Nanobody mutations at the surface of L antigen family member 3

The target is L antigen family member 3 from placental mammals, possibly a single domain of the protein.

Target sequence: MRWCLNRIPASTLSVPFRSPQDADIARGSLAPDAEPHRGVLRRELVVNGSYLAVRWTAEDPRILRISVLSFLDQLALVLRTIQRFGPPV

Its binding site combines a strand running from Ala10 to Pro16 with a helical face bearing Arg65, Val68, Leu72, Leu75, Ala76 and Leu79. The binder is a nanobody of 119 residues, numbered sequentially rather than by an antibody scheme.

Starting design: ELQLVESGGGLVQAGGSLTVSCAASGDLFDDDPMGWSRQAPGKERELVAEIFFGGVTLYADTVKGRFTISRDNAKNTLYLQMNSLKPEDTAMYYCAADQRRGGRTNKHWGQGTQVTVSG

Predicted starting complex, target first:
């Protein structure tokens, strides 16, 4: 396999929000019950203050990249929703 | 037409700090992703960090906490601040941008800047 490297890659995404409440709303919306690649991909979401930290570990960097990009698409939708129905600035 | 030019690489002692820069010229939006990858001799290119819309950042765990990616849209320049450098960080560092237009994404790469960490 082309992406089978010496070590399993891990990456962390940091998403800033205007408030801890918004970060937690996003976490709840983005934390599905099932992971499509269980066993080869792990995703963890943690809220730290006004930041959502998302950590991936995967055996295949290509699967990791695909999962990050898919998450970013979902995140864009959630951010638009929070901005429309969230607290006033 | 989009061009990416890295600069700021060099030789630094282990434990030291260095900032590399990437000047972008041409058609690139503020929300188009930009990032850094690196390639050591005999190894495949690996992701170091990316910056996305809304200040969203991604780091490889091997550099998290030591490296900081940032972007100055007024200057069309991407930065990577590297602190607590290790010999293992020695590599050619490449700037990348994802030019996103109408559902298409075109990935562009710079020529790279060498970072060498001795010690």
């Amino acid at each position: 396999m082309r992406w089978c490297l010496n070590r399993i890659p891990a990456s962390t995404l940091s998403v800033p929000f205007r408030s801890p409440q918004d970060a937690d709303i996003a976490r709840g919306s983005l934390a599905p019950d099932a992971e499509p690649h269980r066993g080869v991909l792990r995703r963890e979401l943690v809220v730290n203050g006004s930041y959502l930290a998302v950590r991936w570990t995967a055996e295949d960097p290509r699967i990791l990249r695909i999962s990050v990009l898919s998450f970013l698409d979902q995140l864009a939708l959630v951010l638009r929703t929070i901005q429309r129905f969230g607290p006033p600035v | 037409e989009l061009q990416l030019v890295e600069s700021g690489g060099g030789l630094v002692q282990a434990g030291g700090s260095l900032t590399v820069s990437c000047a972008a010229s041409g058609d690139l939006f503020d929300d188009d992703p930009m990032g850094w990858s690196r390639q050591a001799p005999g190894k495949e290119r690996e992701l170091v960090a990316e910056i996305f819309f809304g200040g969203v950042t991604l780091y490889a765990d091997t550099v998290k906490g030591r490296f900081t990616i940032s972007r100055d849209n007024a200057k069309n320049t991407l930065y990577l601040q590297m602190n607590s450098l290790k010999p293992e960080d020695t590599a050619m560092y490449y700037c990348a941008a994802d030019q996103r237009r109408g559902g298409r994404t075109n990935k562009h790469w710079g020529q790279g800047t060498q970072v060498t960490v001795s010690g």

The nanobody's second binding loop, CDR2, pairs with the target strand through backbone hydrogen bonds and lays hydrophobic side chains against both strand and helix. Binder Glu50 and Asp98 form salt bridges with target Arg65. All structures and binding effects described here are computed, not measured. Each variant is built on and compared with the working design, the best one so far.

1. What does p.Tyr59His do? Binder Tyr59, in CDR2, shares a backbone hydrogen bond with target Thr12. Result: A large predicted gain, and His59 enters the working design. The backbone bond persists, and neighbouring binder Leu58 now also reaches target Val68. The smaller ring may let this stretch settle more closely, though the contacts hardly explain so large an effect.

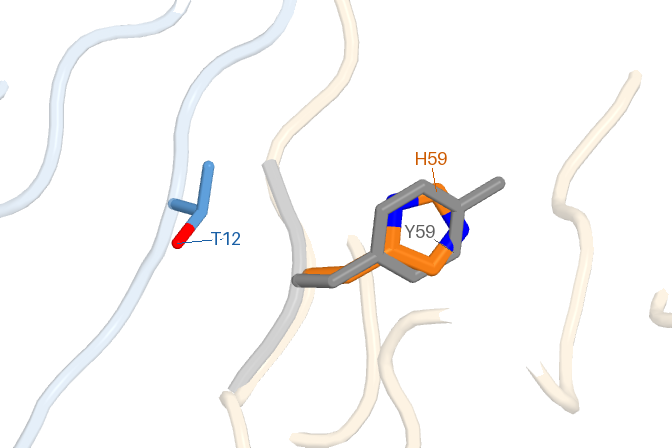
Binder p.Tyr59His beside target Thr12, with the old side chain gray, the new one orange and target residues blue. The close-ups each come from a single predicted structure, whose polar contacts are dashed; the discussion ignores those that don't recur across predictions.

2. How does p.Phe52Val fare? The ring of binder Phe52, in CDR2, rests against target Leu13 and Leu72. Result: The variant comes out far behind in the prediction and is dropped. No reliable binding arrangement emerges. Valine is probably too short to bridge strand and helix as the ring does.

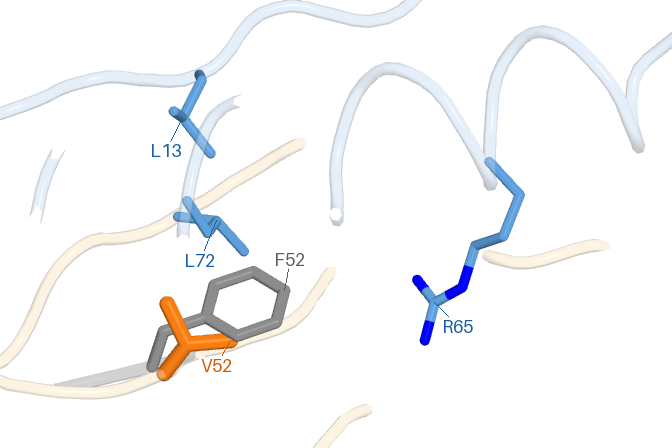
Binder p.Phe52Val overlaid on the earlier pose, with target Leu13, Arg65 and Leu72.

3. What follows from p.Thr57Val? Binder Thr57, in CDR2, pairs its backbone with that of target Ser14. Result: The mutation is predicted to be strongly deleterious, so Thr57 stays. The nanobody cannot be placed with confidence. Valine has nearly threonine's shape but a methyl in place of the hydroxyl, which suggests that polarity matters here.

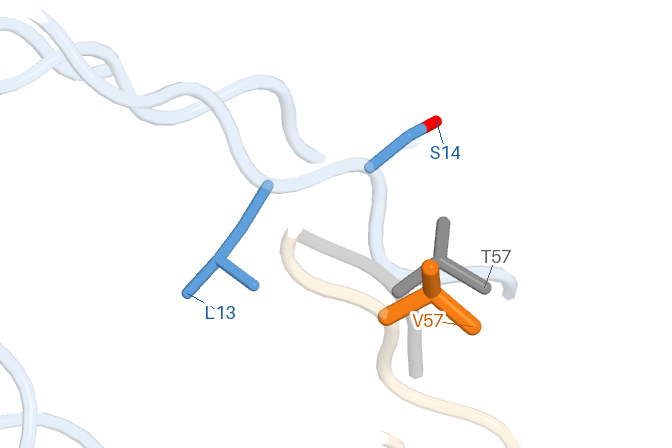
Binder p.Thr57Val near target Leu13 and Ser14.

4. What happens with p.Gly54Phe/p.Val56Ile? In CDR2, Gly54 only grazes target Pro16, while Val56 nestles against target Leu13, Val15 and Leu75. Result: This is expected to be a much weaker binder, and neither mutation is kept. Its placement is uncertain. Added bulk could distort the loop or crowd the interface, but the two effects cannot be separated.

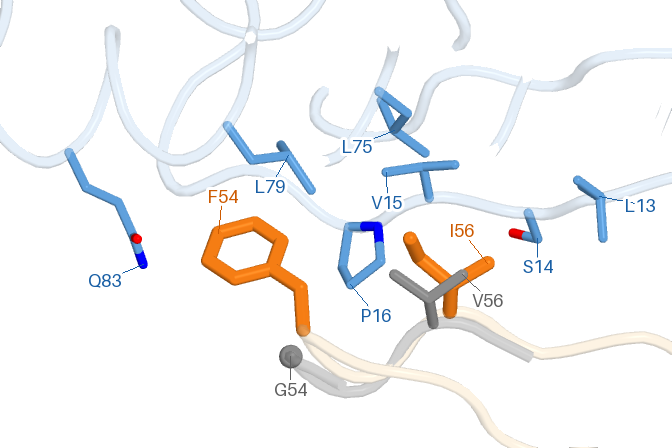
Binder p.Gly54Phe/p.Val56Ile with target Leu13 to Pro16, Leu75, Leu79 and Gln83.

5. How does p.Thr57Tyr compare? Binder Thr57 meets the target through its backbone bond to Ser14. Result: The mutation is predicted to be neutral, and the working design keeps threonine. Tyr57 preserves the bond and also leans on Ser14, while binder Asp98 regains its salt bridge to target Arg65. There is apparently room for a large, hydroxyl-bearing side chain, but extra contacts need not bring an advantage.

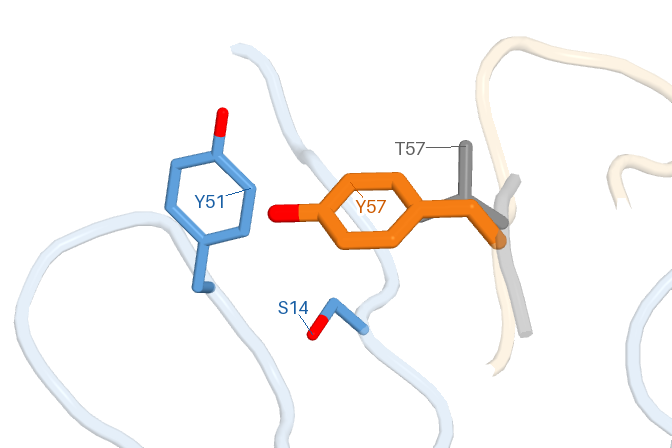
Binder p.Thr57Tyr with target Ser14 and Tyr51.

6. What is the effect of p.Leu58Ser? Binder Leu58, in CDR2, lies across target Ser11, Thr12, Leu13 and Val68. Result: A large predicted loss leaves Leu58 in place. The variant has no dependable pose. Small, polar serine probably cannot fill the space that leucine occupies between strand and helix.

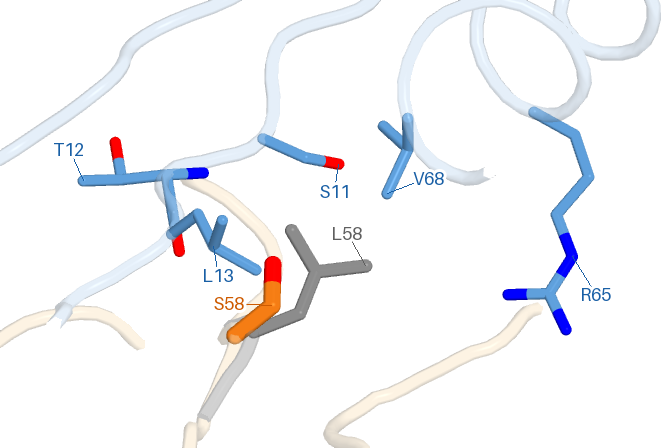
Binder p.Leu58Ser overlaid on the earlier pose, with target Ser11, Thr12, Leu13, Arg65 and Val68.

7. Where does p.Val56Ile/p.His59Tyr stand? Binder Val56 contacts target Leu13, Val15 and Leu75, and binder His59 bonds to the backbone of target Thr12. Result: The pair falls far behind in the prediction and is discarded. No convincing complex is found. Undoing the favourable mutation at position 59 could account for this alone, so the effect of isoleucine remains open.

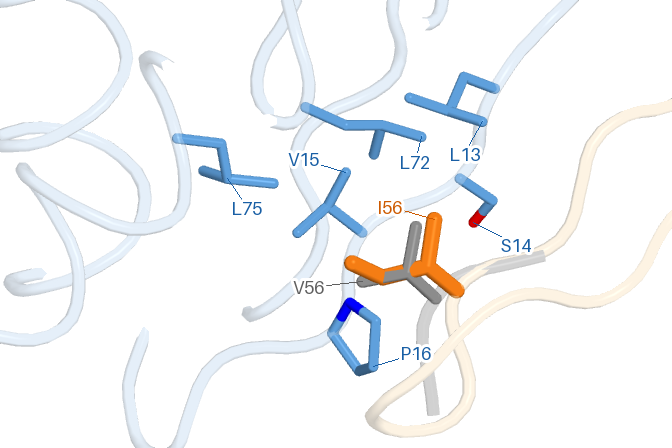
Binder p.Val56Ile among target Leu13 to Pro16, Leu72 and Leu75.

8. What comes of p.Gly55Lys/p.Asp98Leu? Gly55, in CDR2, brushes target Ser14 and Pro16, and Asp98, in CDR3, has only marginal contact with target Arg65 in the working design. Result: Together they are predicted to be strongly deleterious, and both are dropped. The binding geometry is unresolved. Removing an acid near Arg65 while adding a positive charge may worsen the electrostatics, though neither mutation is tested alone.

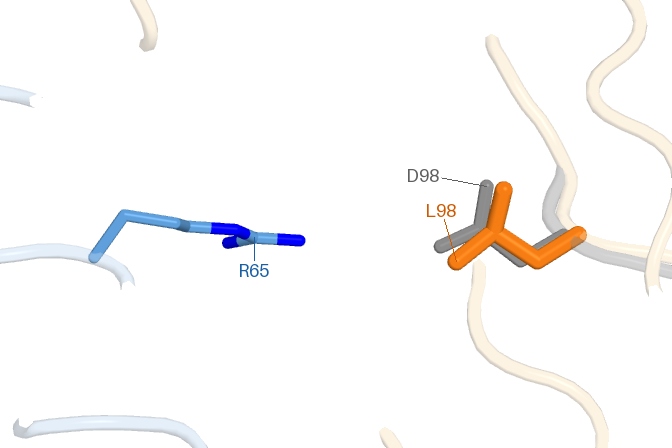
Binder p.Asp98Leu overlaid on the earlier pose, beside target Arg65.

9. What does p.Gly54Tyr do? Binder Gly54 sits just within reach of target Pro16. Result: Much weaker binding is expected, so glycine stays. The nanobody adopts a different pose, with Tyr54 against target Trp3, Leu75, Ala76 and Leu79. The shift suggests that the original arrangement cannot accommodate a ring here, or needs a backbone shape that glycine adopts most easily.

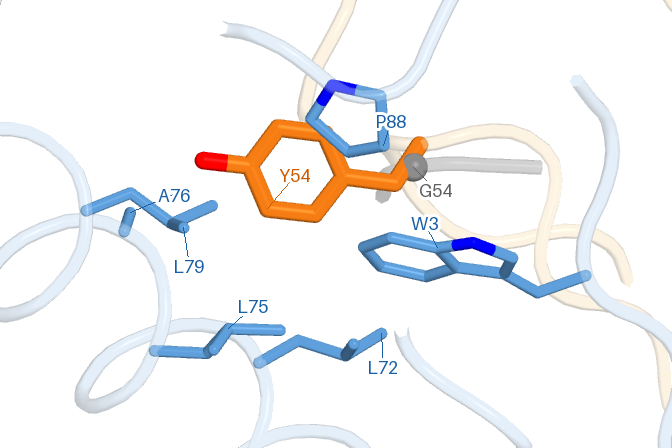
Binder p.Gly54Tyr with the old binder overlaid on the new pose, showing target Trp3, Leu72, Leu75, Ala76, Leu79 and Pro88.

10. How does p.Gly54Leu/p.His59Tyr fare? Binder Gly54 skims target Pro16, and binder His59 pairs with the backbone of target Thr12. Result: The predicted loss is large, and the working design is unchanged. No trustworthy pose emerges. Leucine may disturb the loop as tyrosine seems to, but the loss of His59 is an equally plausible cause.

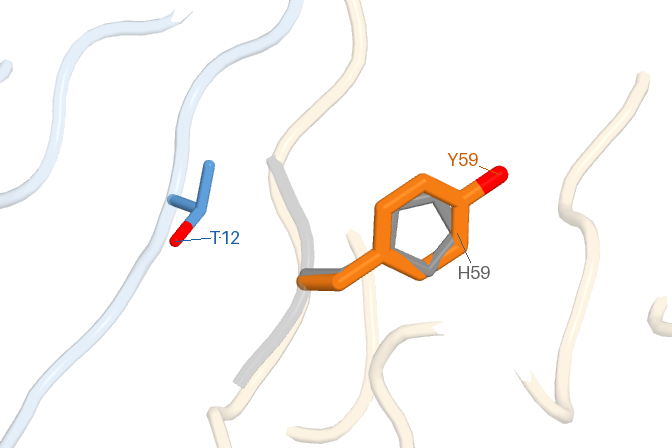
Binder p.His59Tyr overlaid on the earlier pose, beside target Thr12.

11. What follows from p.Phe53Leu? Binder Phe53, in CDR2, covers Leu72, Leu75, Ala76 and Leu79 on the target helix. Result: Leucine comes out far behind in the prediction and is not kept. The variant cannot be positioned reliably. Hydrophobicity alone seems insufficient, and this patch probably favours the broad face of a ring.

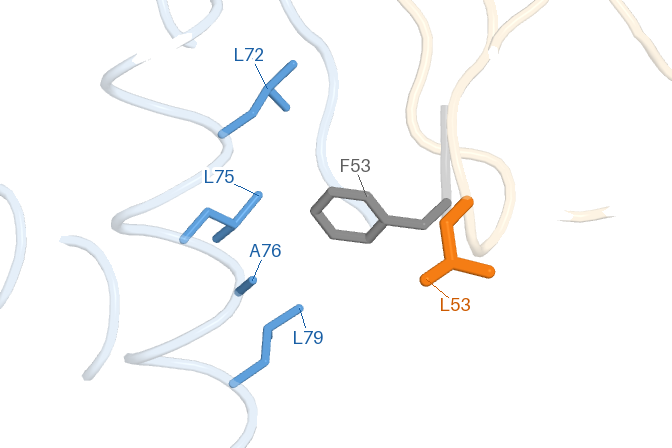
Binder p.Phe53Leu overlaid on the earlier pose, with target Leu72, Leu75, Ala76 and Leu79.

12. What happens with p.Phe52Leu/p.Val56Trp? Binder Phe52 touches target Leu13 and Leu72, while binder Val56 touches target Leu13, Val15 and Leu75. Result: The variant is expected to be a far weaker binder and is set aside. Its contacts cannot be assigned with confidence. Losing the ring at 52, forcing a bulky one in at 56, or both could be responsible.

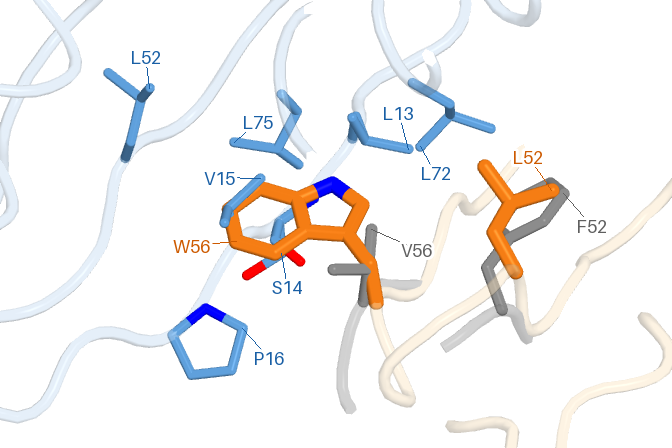
Binder p.Phe52Leu/p.Val56Trp overlaid on the earlier pose, with target Leu13 to Pro16, Leu52, Leu72 and Leu75.

13. How does p.Phe52Tyr/p.Lys107Arg compare? Binder Phe52 spans target Leu13 and Leu72, and Lys107, in CDR3, holds a positive charge close to that of target Arg65. Result: The pair is predicted to be beneficial, and both mutations join the working design. Tyr52 contacts the same leucines, and Arg107 still places a like charge near Arg65. These unchanged contacts do not explain the gain, and neither mutation can be credited alone.

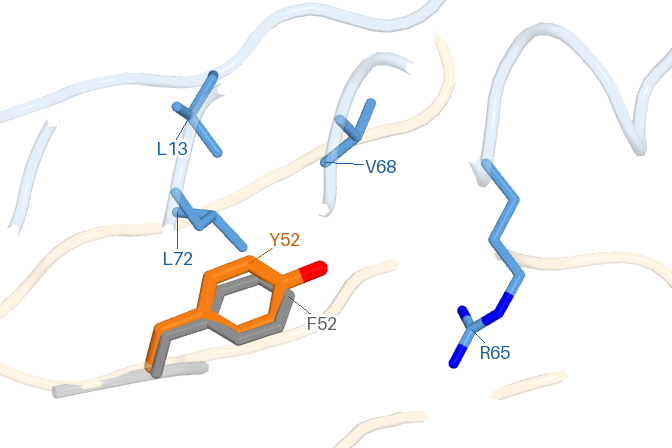
Binder p.Phe52Tyr with target Leu13, Arg65, Val68 and Leu72.

14. What is the effect of p.Gly55Glu/p.Arg107Asn? Binder Gly55 lightly touches target Ser14 and Pro16, and binder Arg107 lies near target Arg65. Result: A predicted loss, so neither is carried forward. Glu55 rests on Pro16, and Asn107 makes no lasting contact with the target. Any relief of charge repulsion is apparently outweighed, perhaps by placing a carboxylate beside nonpolar proline or by losing some other contribution of arginine.

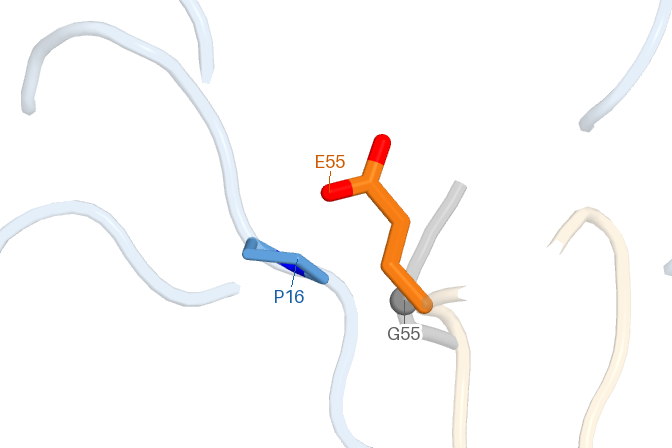
Binder p.Gly55Glu beside target Pro16.

15. Where does p.Thr57Ile stand? Binder Thr57 makes its backbone hydrogen bond to target Ser14. Result: The variant comes out behind in the prediction, and Thr57 remains. Ile57 keeps the bond, and binder Asp98 gains a salt bridge to target Arg65, so the contacts do not account for the loss. Alongside valine and tyrosine, it hints that this position tolerates size better than a branched, wholly nonpolar side chain.

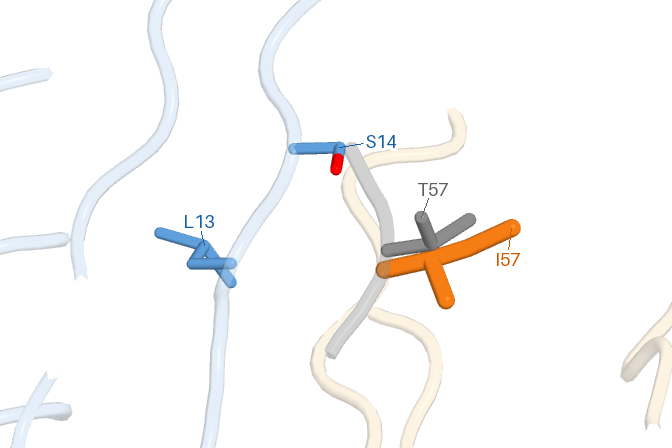
Binder p.Thr57Ile near target Leu13 and Ser14.

16. What comes of p.Gly55Tyr? Binder Gly55 makes only glancing contact with target Ser14 and Pro16. Result: The variant is expected to be a stronger binder and becomes the working design. Tyr55 lies against target Pro16, Pro87 and Pro88. Binder Asp98 gains the salt bridge to target Arg65, while binder Phe53 loses contact with target Leu75. Aromatic rings stack well on proline, which probably explains the gain.

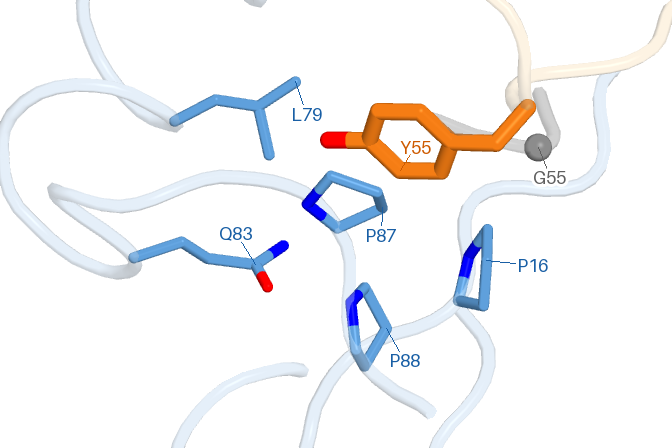
Binder p.Gly55Tyr with target Pro16, Leu79, Gln83, Pro87 and Pro88.

The best design overall carries p.Phe52Tyr/p.Gly55Tyr/p.Tyr59His/p.Lys107Arg. It comes out far ahead of the starting design in the prediction, with a confidently modelled interface.

Final design: ELQLVESGGGLVQAGGSLTVSCAASGDLFDDDPMGWSRQAPGKERELVAEIYFGYVTLHADTVKGRFTISRDNAKNTLYLQMNSLKPEDTAMYYCAADQRRGGRTNRHWGQGTQVTVSG

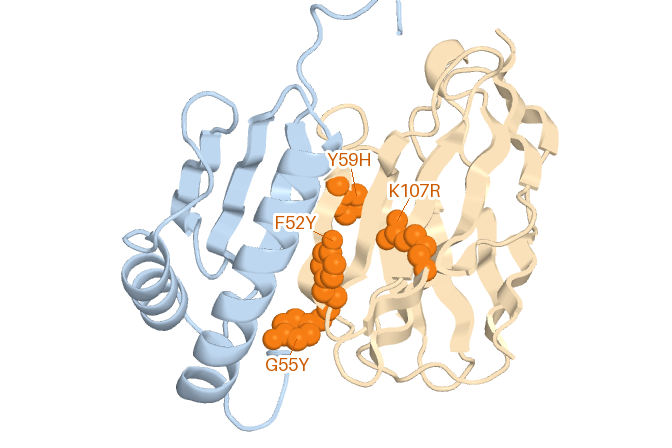
The whole final complex, with the target pale blue, the binder pale orange and side chains that differ from the start as orange spheres.

Against this target, the predictions favour a binder that pairs with the strand and covers the adjoining hydrophobic surface. Binder Thr57, His59 and framework Asp61 make backbone bonds to target Ser14, Thr12 and Ala10, respectively. Side chains matter even here: histidine is much preferred to tyrosine at 59, and threonine or tyrosine to valine or isoleucine at 57.

Aromatic rings are favoured at binder position 52 between strand and helix, at 53 on the helix and at 55 against the prolines, with binder Val56 and Leu58 completing the packing. Around this core, binder Glu50 and Asp98 pair with target Arg65, and binder Asp61 with target Arg55, though no variant isolates these salt bridges. Binder Arg107 is supported only in company with Tyr52.

The predictions argue against aliphatic replacements at binder positions 52 and 53, a small polar residue at 58, and bulk in place of Gly54. Larger residues at 56 and charges at 55 also merit caution, although they appear only in combination with other mutations.